Fitting a minibinder to a helical patch on a DUF1415 protein

How does a small protein cover a greasy surface without stranding the charges around it? That was the problem posed by this site on a DUF1415 domain-containing protein, where leucines, a methionine and a tyrosine lay among acidic side chains.

The target sequence was: MSVVESSSVEKHIRAWLQSFIVELNLCPFARPLIADPALRINVCEANNIEQLHYAFLAELDLIQQSSEGEIATSLFVMPNILHSFEDYLDFLGDAEAMLQELALDSTFQLASFHPQYLFDGEDKNSASHFSNRSPYPLIHFLREEMVTAALKNIEMPQQIPERNIALLEGMGRETVAARLNALTSDERK

The 64-residue starting binder was: MSDEEKRELFFQVLRFYLRLKKEYGEEISGEEFIDLLEDYFKERGEYDKYKNVVPFLERFKLVR

Here is the predicted structure of the unmutated complex.
Amino acid sequence: MSVVESSSVEKHIRAWLQSFIVELNLCPFARPLIADPALRINVCEANNIEQLHYAFLAELDLIQQSSEGEIATSLFVMPNILHSFEDYLDFLGDAEAMLQELALDSTFQLASFHPQYLFDGEDKNSASHFSNRSPYPLIHFLREEMVTAALKNIEMPQQIPERNIALLEGMGRETVAARLNALTSDERK
Amino acid sequence: MSDEEKRELFFQVLRFYLRLKKEYGEEISGEEFIDLLEDYFKERGEYDKYKNVVPFLERFKLVR
């Protein structure tokens, strides 16, 4: 059925992946996987914290049972909850703790993205925050073994944050914000 | 139980809960499920398994 394929949230996420991850190359570890059929996008319908915890754990259970060929990486998207960045950070703390308690923190890492993302200690108006701003709150499940393998193909991975900052600041905050806003302003749902 | 065995037990419990919720919907609360789980393991002489999974349920905010 076309319900999953017609989801505006998934369309917005794929547009964001193309516009930011592929075209700006902000996440070299994920870039090769954007067209991979083993990329999973899970649009979580949860609208309260209890539902969210169950849904996150179900996604974690699914990926930990799956091979890289089945699910190489997963985007856990939360369009109906965590609209405040503070609430998102609280849940992210819980998510990291769940990985640790389940002894999965050496198998997976979580990359954080939020529409209002702010790096600590950075000017609030810096364009650099946009490397982690997404159309919806989301958590990106990364397999540690795949990150390790991708690092072998990247000559100077420690320069990725500096490169991202230089690119985004060079484009300018207004330009980057308009690029992100265009992905969702008419197509929200 | 090892960390891996506790993890697998937890996920078995989680899958069972999600299956019940799919079948019965909102009629089963988290607290009702925990009581059912405790009775289940007690009846089988496996109360130690219940005790090993409860900390996850509490820390993960799956109860109350």
């Amino acid at each position: 059925m076309s319900v999953v394929e017609s989801s505006s949230v998934e369309k917005h996420i794929r547009a964001w992946l193309q516009s930011f991850i592929v075209e700006l190359n902000l996440c070299p570890f994920a870039r090769p996987l954007i067209a991979d059929p083993a990329l999973r996008i899970n649009v979580c319908e949860a609208n309260n914290i209890e539902q969210l915890h169950y849904a996150f754990l179900a996604e974690l259970d699914l990926i930990q049972q799956s091979s890289e060929g089945e699910i190489a990486t997963s985007l856990f998207v939360m369009p109906n909850i965590l609209h405040s960045f503070e609430d998102y950070l609280d849940f992210l703390g819980d998510a990291e703790a769940m990985l640790q308690e389940l002894a999965l923190d050496s198998t997976f890492q979580l990359a954080s993205f939020h529409p209002q993302y702010l790096f600590d200690g950075e000017d609030k108006n810096s364009a650099s925050h946009f490397s982690n701003r997404s159309p919806y709150p989301l958590i990106h499940f990364l397999r540690e073994e795949m990150v390790t393998a991708a690092l072998k193909n990247i000559e100077m991975p420690q320069q990725i944050p500096e490169r991202n900052i230089a690119l985004l600041e060079g484009m300018g905050r207004e330009t980057v914000a308009a690029r992100l806003n265009a992905l969702t302003s008419d197509e929200r749902k | 139980m090892s960390d891996e065995e506790k993890r697998e037990l937890f996920f078995q419990v989680l899958r069972f809960y999600l299956r019940l919720k799919k079948e019965y919907g909102e009629e089963i609360s988290g607290e009702e499920f925990i009581d059912l789980l405790e009775d289940y393991f007690k009846e089988r002489g496996e109360y130690d398994k219940y005790k090993n999974v409860v900390p996850f349920l509490e820390r993960f905010k799956l109860v109350r």

Every structure and binding outcome here was computed, and none was measured. The binder met the target through its first and third helices and its tail loop. Each mutant was built on the current lead and compared with it, and only improvements were kept.

Leu14Met with Arg59Ile likely made the binder looser than the starting design. In helix 1, methionine kept leucine's contacts with target Tyr54 and Leu57. In helix 3, isoleucine still touched target Glu101 but could not form arginine's salt bridge. Either substitution could have been responsible.

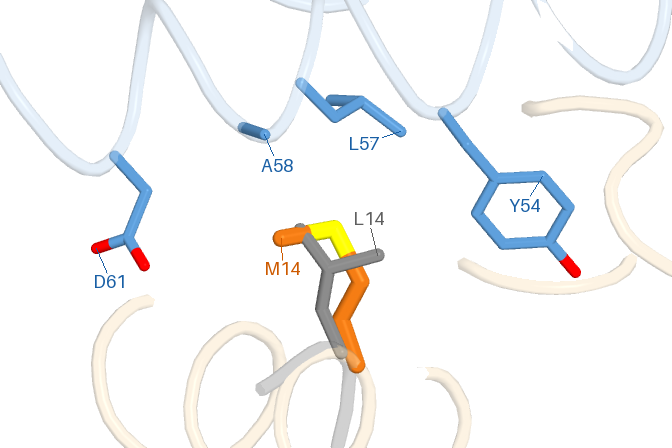
Leu14Met beside target Tyr54 and Leu57, with the old side chain gray, the new one orange and target residues blue. Only one of the repeated predictions is pictured each time, with dashes for its possible hydrogen bonds; the text goes by what most predictions agree on, which may be fewer bonds.

Predicted affinity after Phe10Tyr and Leu62Met stood above that of the starting design, making this mutant the current lead. Tyr10, in helix 1, kept target Leu102 and exchanged Leu57 for Glu101, a plausible neighbor for a more polar ring. In the tail, Met62 preserved the packing against target His53, Tyr54 and Leu57 and the backbone hydrogen bond to Tyr54. The credit could not be divided.

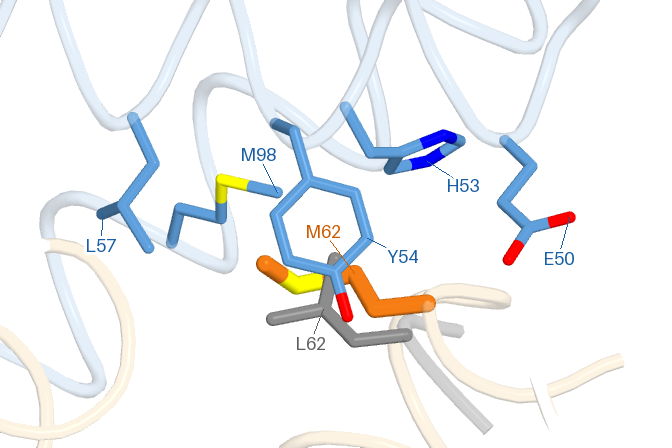
Leu62Met among target His53, Tyr54 and Leu57.

With Arg15Glu and Phe60Leu, modelled binding deteriorated sharply. Position 15 lost its salt bridge to target Asp61 and now carried a like charge. In helix 3, the smaller Leu60 still reached target Asp94 and Met98 and gained a backbone hydrogen bond to His53, but let go of Ala97 and Glu101.

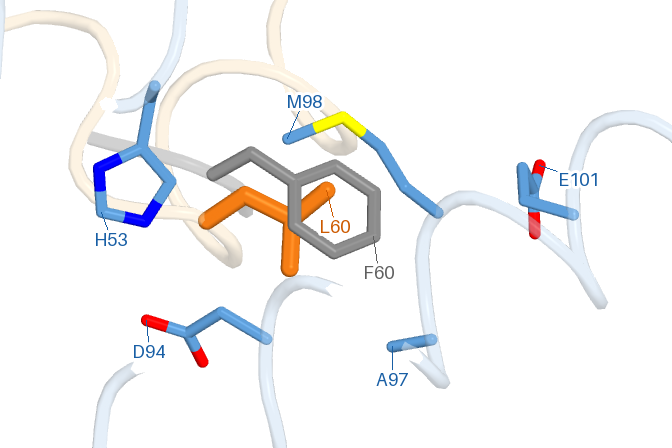
Phe60Leu near target Asp94, Ala97, Met98 and Glu101.

When Gly30Pro and Lys61Gly were introduced, predicted binding weakened. Glycine in the tail gave up lysine's packing against target Ile49 and His53 and its salt bridge to Asp94. Position 30 only grazed target Glu50 either way, although proline might have strained helix 2.

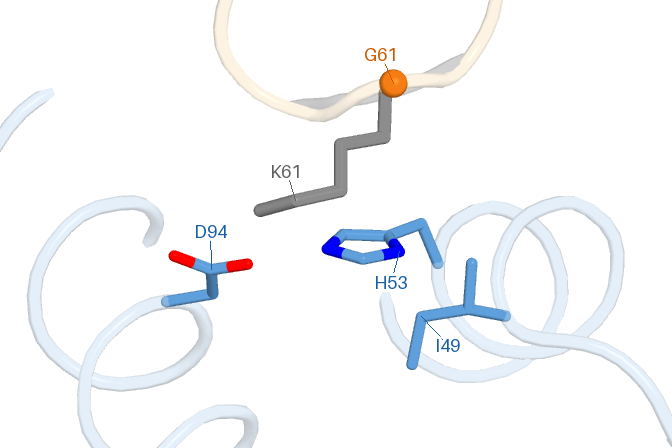
Lys61Gly near target Ile49, His53 and Asp94.

On introducing Phe33Thr and Val63Met, we saw much looser computed binding. Threonine in helix 2 lost the ring's contact with target Tyr54, while position 63 lost only a glancing touch on target Glu50. Uncovering the tyrosine may have contributed.

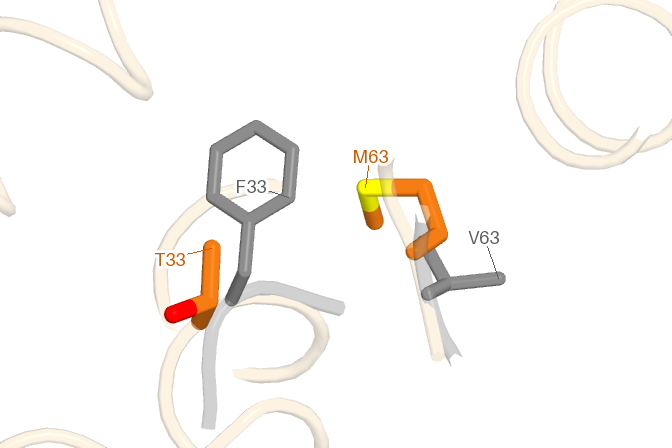
Phe33Thr and Val63Met, with the old binder laid onto the new pose and no target residue close enough to draw.

Arg7Trp with Leu14Trp likely made the binder far looser. Arg7 had hydrogen-bonded to the backbone of target Leu102, and Leu14 had nestled against target Leu57, Ala58 and Asp61. The mutant could not be placed reliably, so crowding by the bulky rings remained a guess.

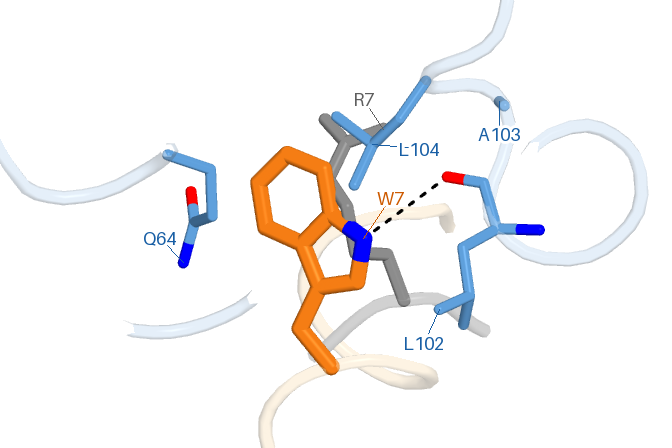
Arg7Trp near target Gln64, Leu102 and Leu104.

Predicted affinity after Glu27Ser and Val63Arg stood far below that of the current lead. Glu27, in a binder loop, had hydrogen-bonded to target Asn48 and leaned on Gln51, whereas the shorter serine held neither. Arg63 merely brushed target Glu50, as valine had, but its neighbor Met62 lost target Leu57.

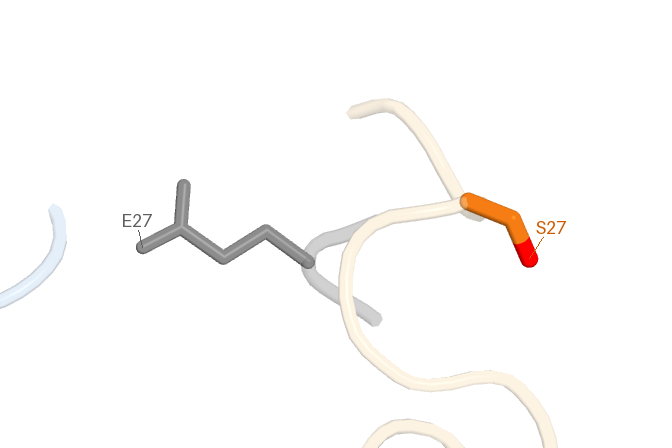
Glu27Ser, with the old binder laid onto the new pose and no target residue within drawing range.

With Tyr17Asp and Phe33Leu, modelled binding deteriorated greatly. Both binder rings had rested against target Tyr54. Asp17 still touched it and added a hydrogen bond, but Leu33 lost contact and the binder shifted. The new polar bond apparently could not make up for the disturbed packing.

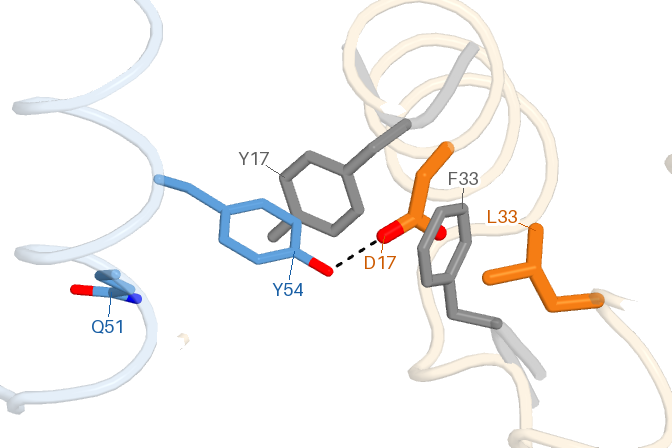
Tyr17Asp and Phe33Leu near target Gln51 and Tyr54.

When Lys6Glu and Arg7Asp went into helix 1, predicted binding was severely weakened. Lys6 had hovered by target Glu101, while Arg7 had engaged target Leu102 and Leu104. No dependable arrangement emerged, but turning positive charges negative beside an acidic surface plausibly caused repulsion.

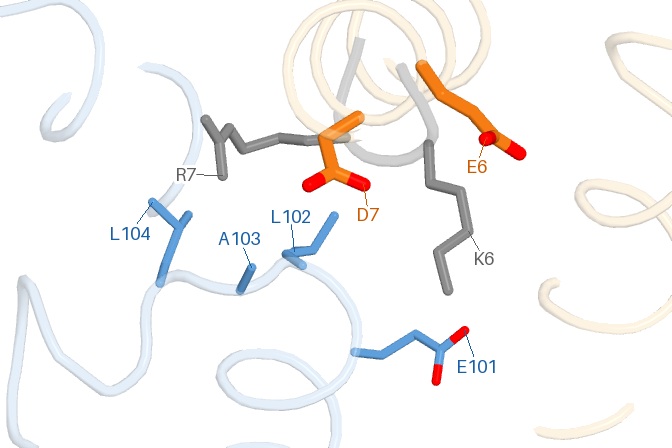
Lys6Glu and Arg7Asp, laid onto the earlier pose, near target Glu101, Leu102 and Leu104.

On introducing Leu14Tyr and Met62Val, we saw far looser modelled binding. Both original side chains had touched target Leu57, and the mutant's placement was too uncertain to assign new contacts. Tyrosine may have been too large for its space, or valine too short for its own.

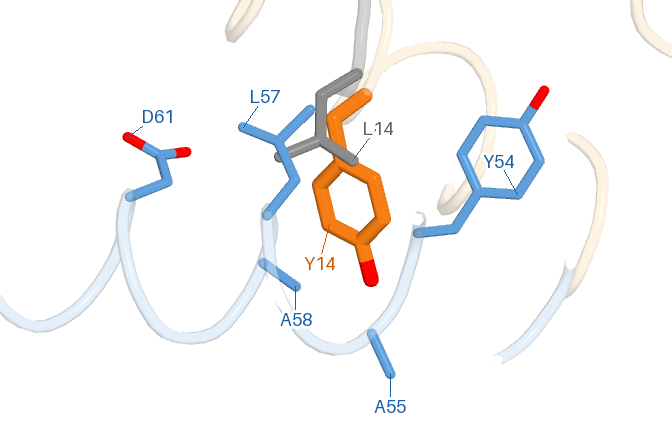
Leu14Tyr near target Tyr54, Leu57, Ala58 and Asp61.

Leu14Ile with Arg59Lys likely made the binder tighter, and this mutant became the current lead. Ile14 kept target Leu57 and Ala58 while trading Asp61 for Tyr54, arguably a better partner for a hydrocarbon. Lys59 scarcely reached target Glu101, suggesting that arginine's salt bridge was dispensable, and binder Lys6 now engaged that glutamate. Neither substitution was tested alone.

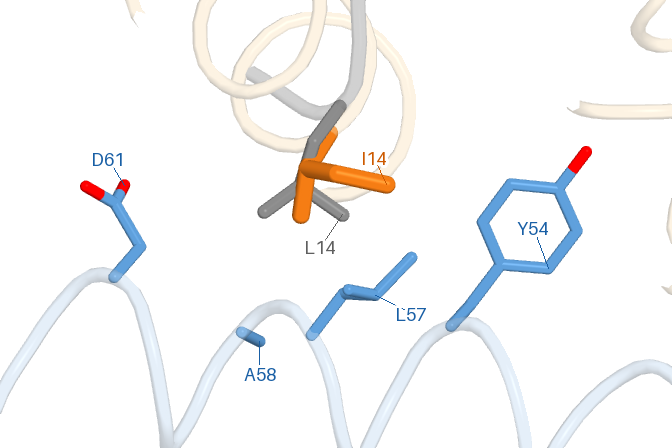
Leu14Ile near target Tyr54, Leu57, Ala58 and Asp61.

Computed affinity after Phe11Leu and Asp35Glu stood below that of the new lead. In helix 1, Phe11 had spanned target Leu60, Asp61, Gln64, Leu102 and Leu104, and leucine fell short of Leu60 and Leu104. Position 35 made no lasting contact in either form, so the missing ring seemed the likelier cause.

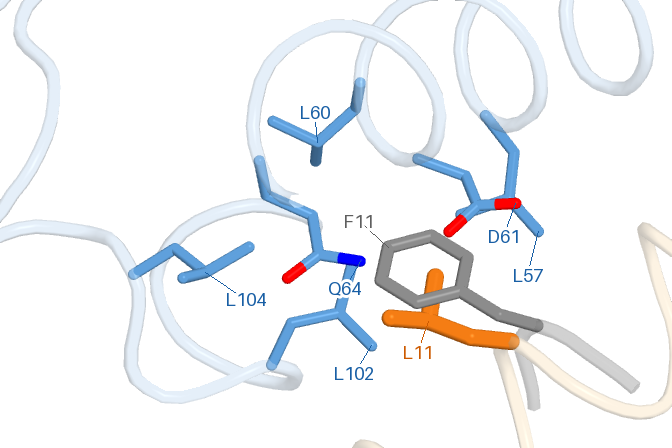
Phe11Leu among target Leu60, Gln64, Leu102 and Leu104.

With Phe33Leu and Phe56Trp, predicted binding held about steady, and the lead stayed. Leu33 maintained contact with target Tyr54 this time. Trp56, in helix 3, kept target Leu57 but lost Met98 and Glu101. This tolerance of Leu33 cast suspicion on Tyr17Asp in the earlier pairing, though the backgrounds differed.

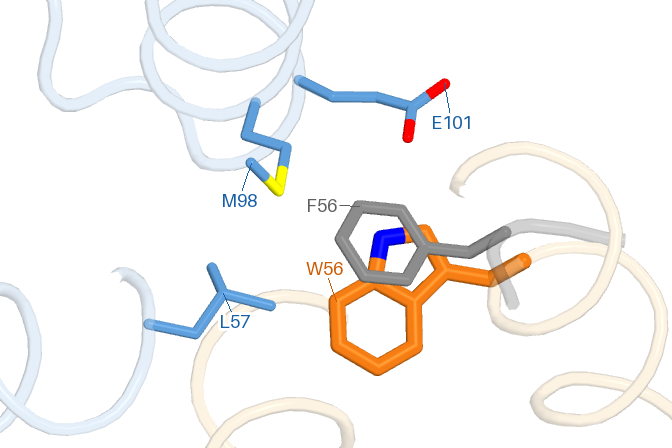
Phe56Trp near target Leu57, Met98 and Glu101.

When Lys6Arg and Arg15Asp were introduced, modelled binding was greatly weakened. Arg6 preserved the salt bridge to target Glu101 and added a hydrogen bond to its backbone, but Asp15 lost the pairing with target Asp61. Again an acid at position 15 accompanied a large loss, consistent with charge repulsion.

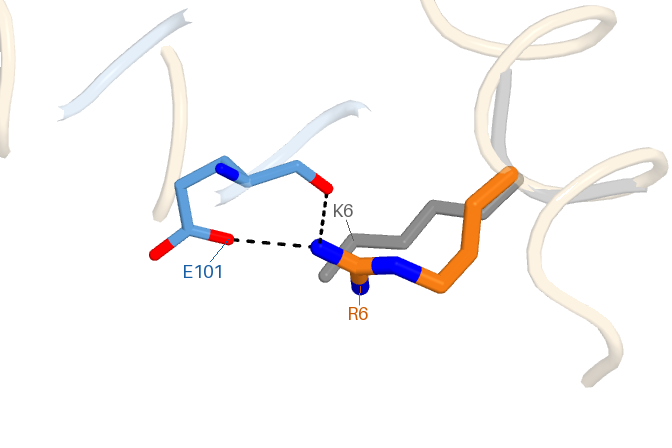
Lys6Arg beside target Glu101.

On introducing Leu18Met and Lys61Glu, we saw essentially steady predicted binding, so neither was kept. Methionine in helix 1 sat against target Ala58 as leucine had. Lys61 only skimmed target Glu50 in this lead, and glutamate was similarly peripheral, which may explain why reversing the charge mattered little.

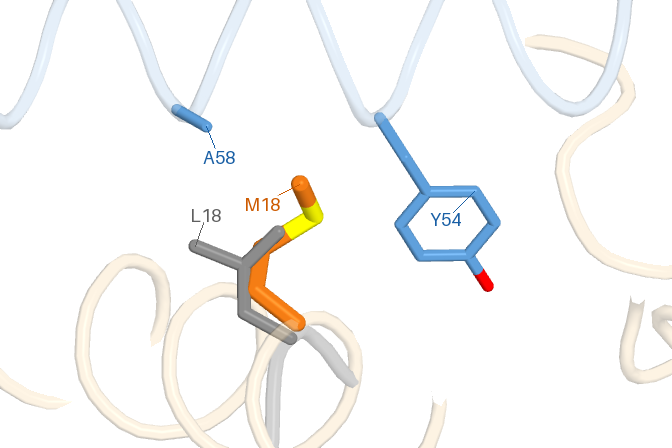
Leu18Met near target Tyr54 and Ala58.

Phe11Val with Phe56Leu likely made the binder much looser. Between them, the rings had covered target Leu57, Leu60, Met98, Leu102 and Leu104. The smaller side chains probably left that surface poorly filled, although there was no trustworthy pose to confirm it.

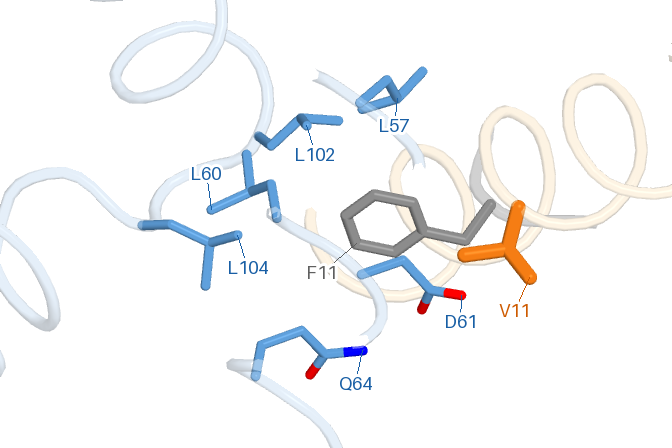
Phe11Val among target Leu57, Leu60, Leu102 and Leu104.

Expected affinity after Leu18Gln and Asn52Glu stood roughly level with that of the current lead, which was retained. Glutamine still touched target Ala58, suggesting that this contact tolerated polarity. Position 52, in helix 3, had no stable target contact before or after.

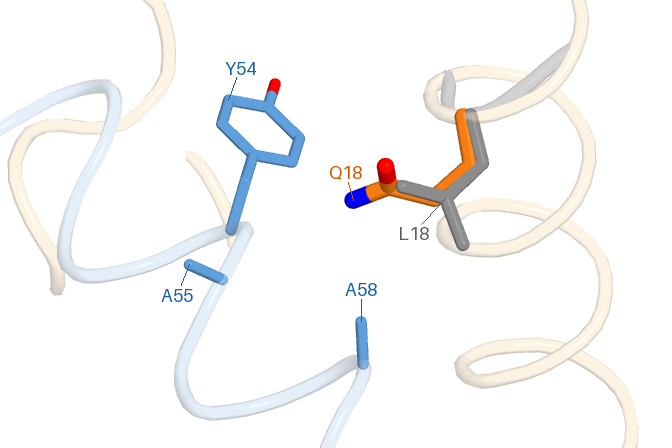
Leu18Gln near target Tyr54, Ala55 and Ala58.

The best design therefore carried Phe10Tyr, Leu14Ile, Arg59Lys and Leu62Met. It was predicted to bind far better than the start, with a confidently modelled interface.

Its sequence was: MSDEEKRELYFQVIRFYLRLKKEYGEEISGEEFIDLLEDYFKERGEYDKYKNVVPFLEKFKMVR

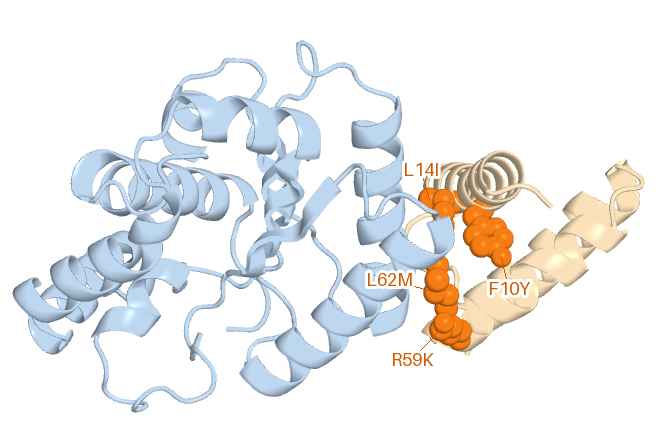
The whole final complex, with the target pale blue, the binder pale orange and the substituted side chains as orange spheres.

So what did this target want? The predictions favored a closely fitted hydrophobic center: phenylalanine at binder position 11 reaching target Leu60 and Leu104, a compact branched side chain at 14 against target Tyr54, Leu57 and Ala58, and phenylalanine at 60 over target Ala97 and Met98. They favored covering target Tyr54 with binder Tyr17, Met62 and a hydrophobic residue at 33, while binder Tyr10 lay against target Leu102.

Around that center, they favored binder Arg15 paired with target Asp61, binder Arg7 bonded to the target's Leu102 backbone, and retention of binder Glu27. Binder positions 18 and 52 looked forgiving. Since substitutions always came in pairs, the warnings were inferences, but the predictions argued against large aromatics at 14, smaller side chains at 11 or 60, a small polar residue at 33, and acids at 7, 15 or 17.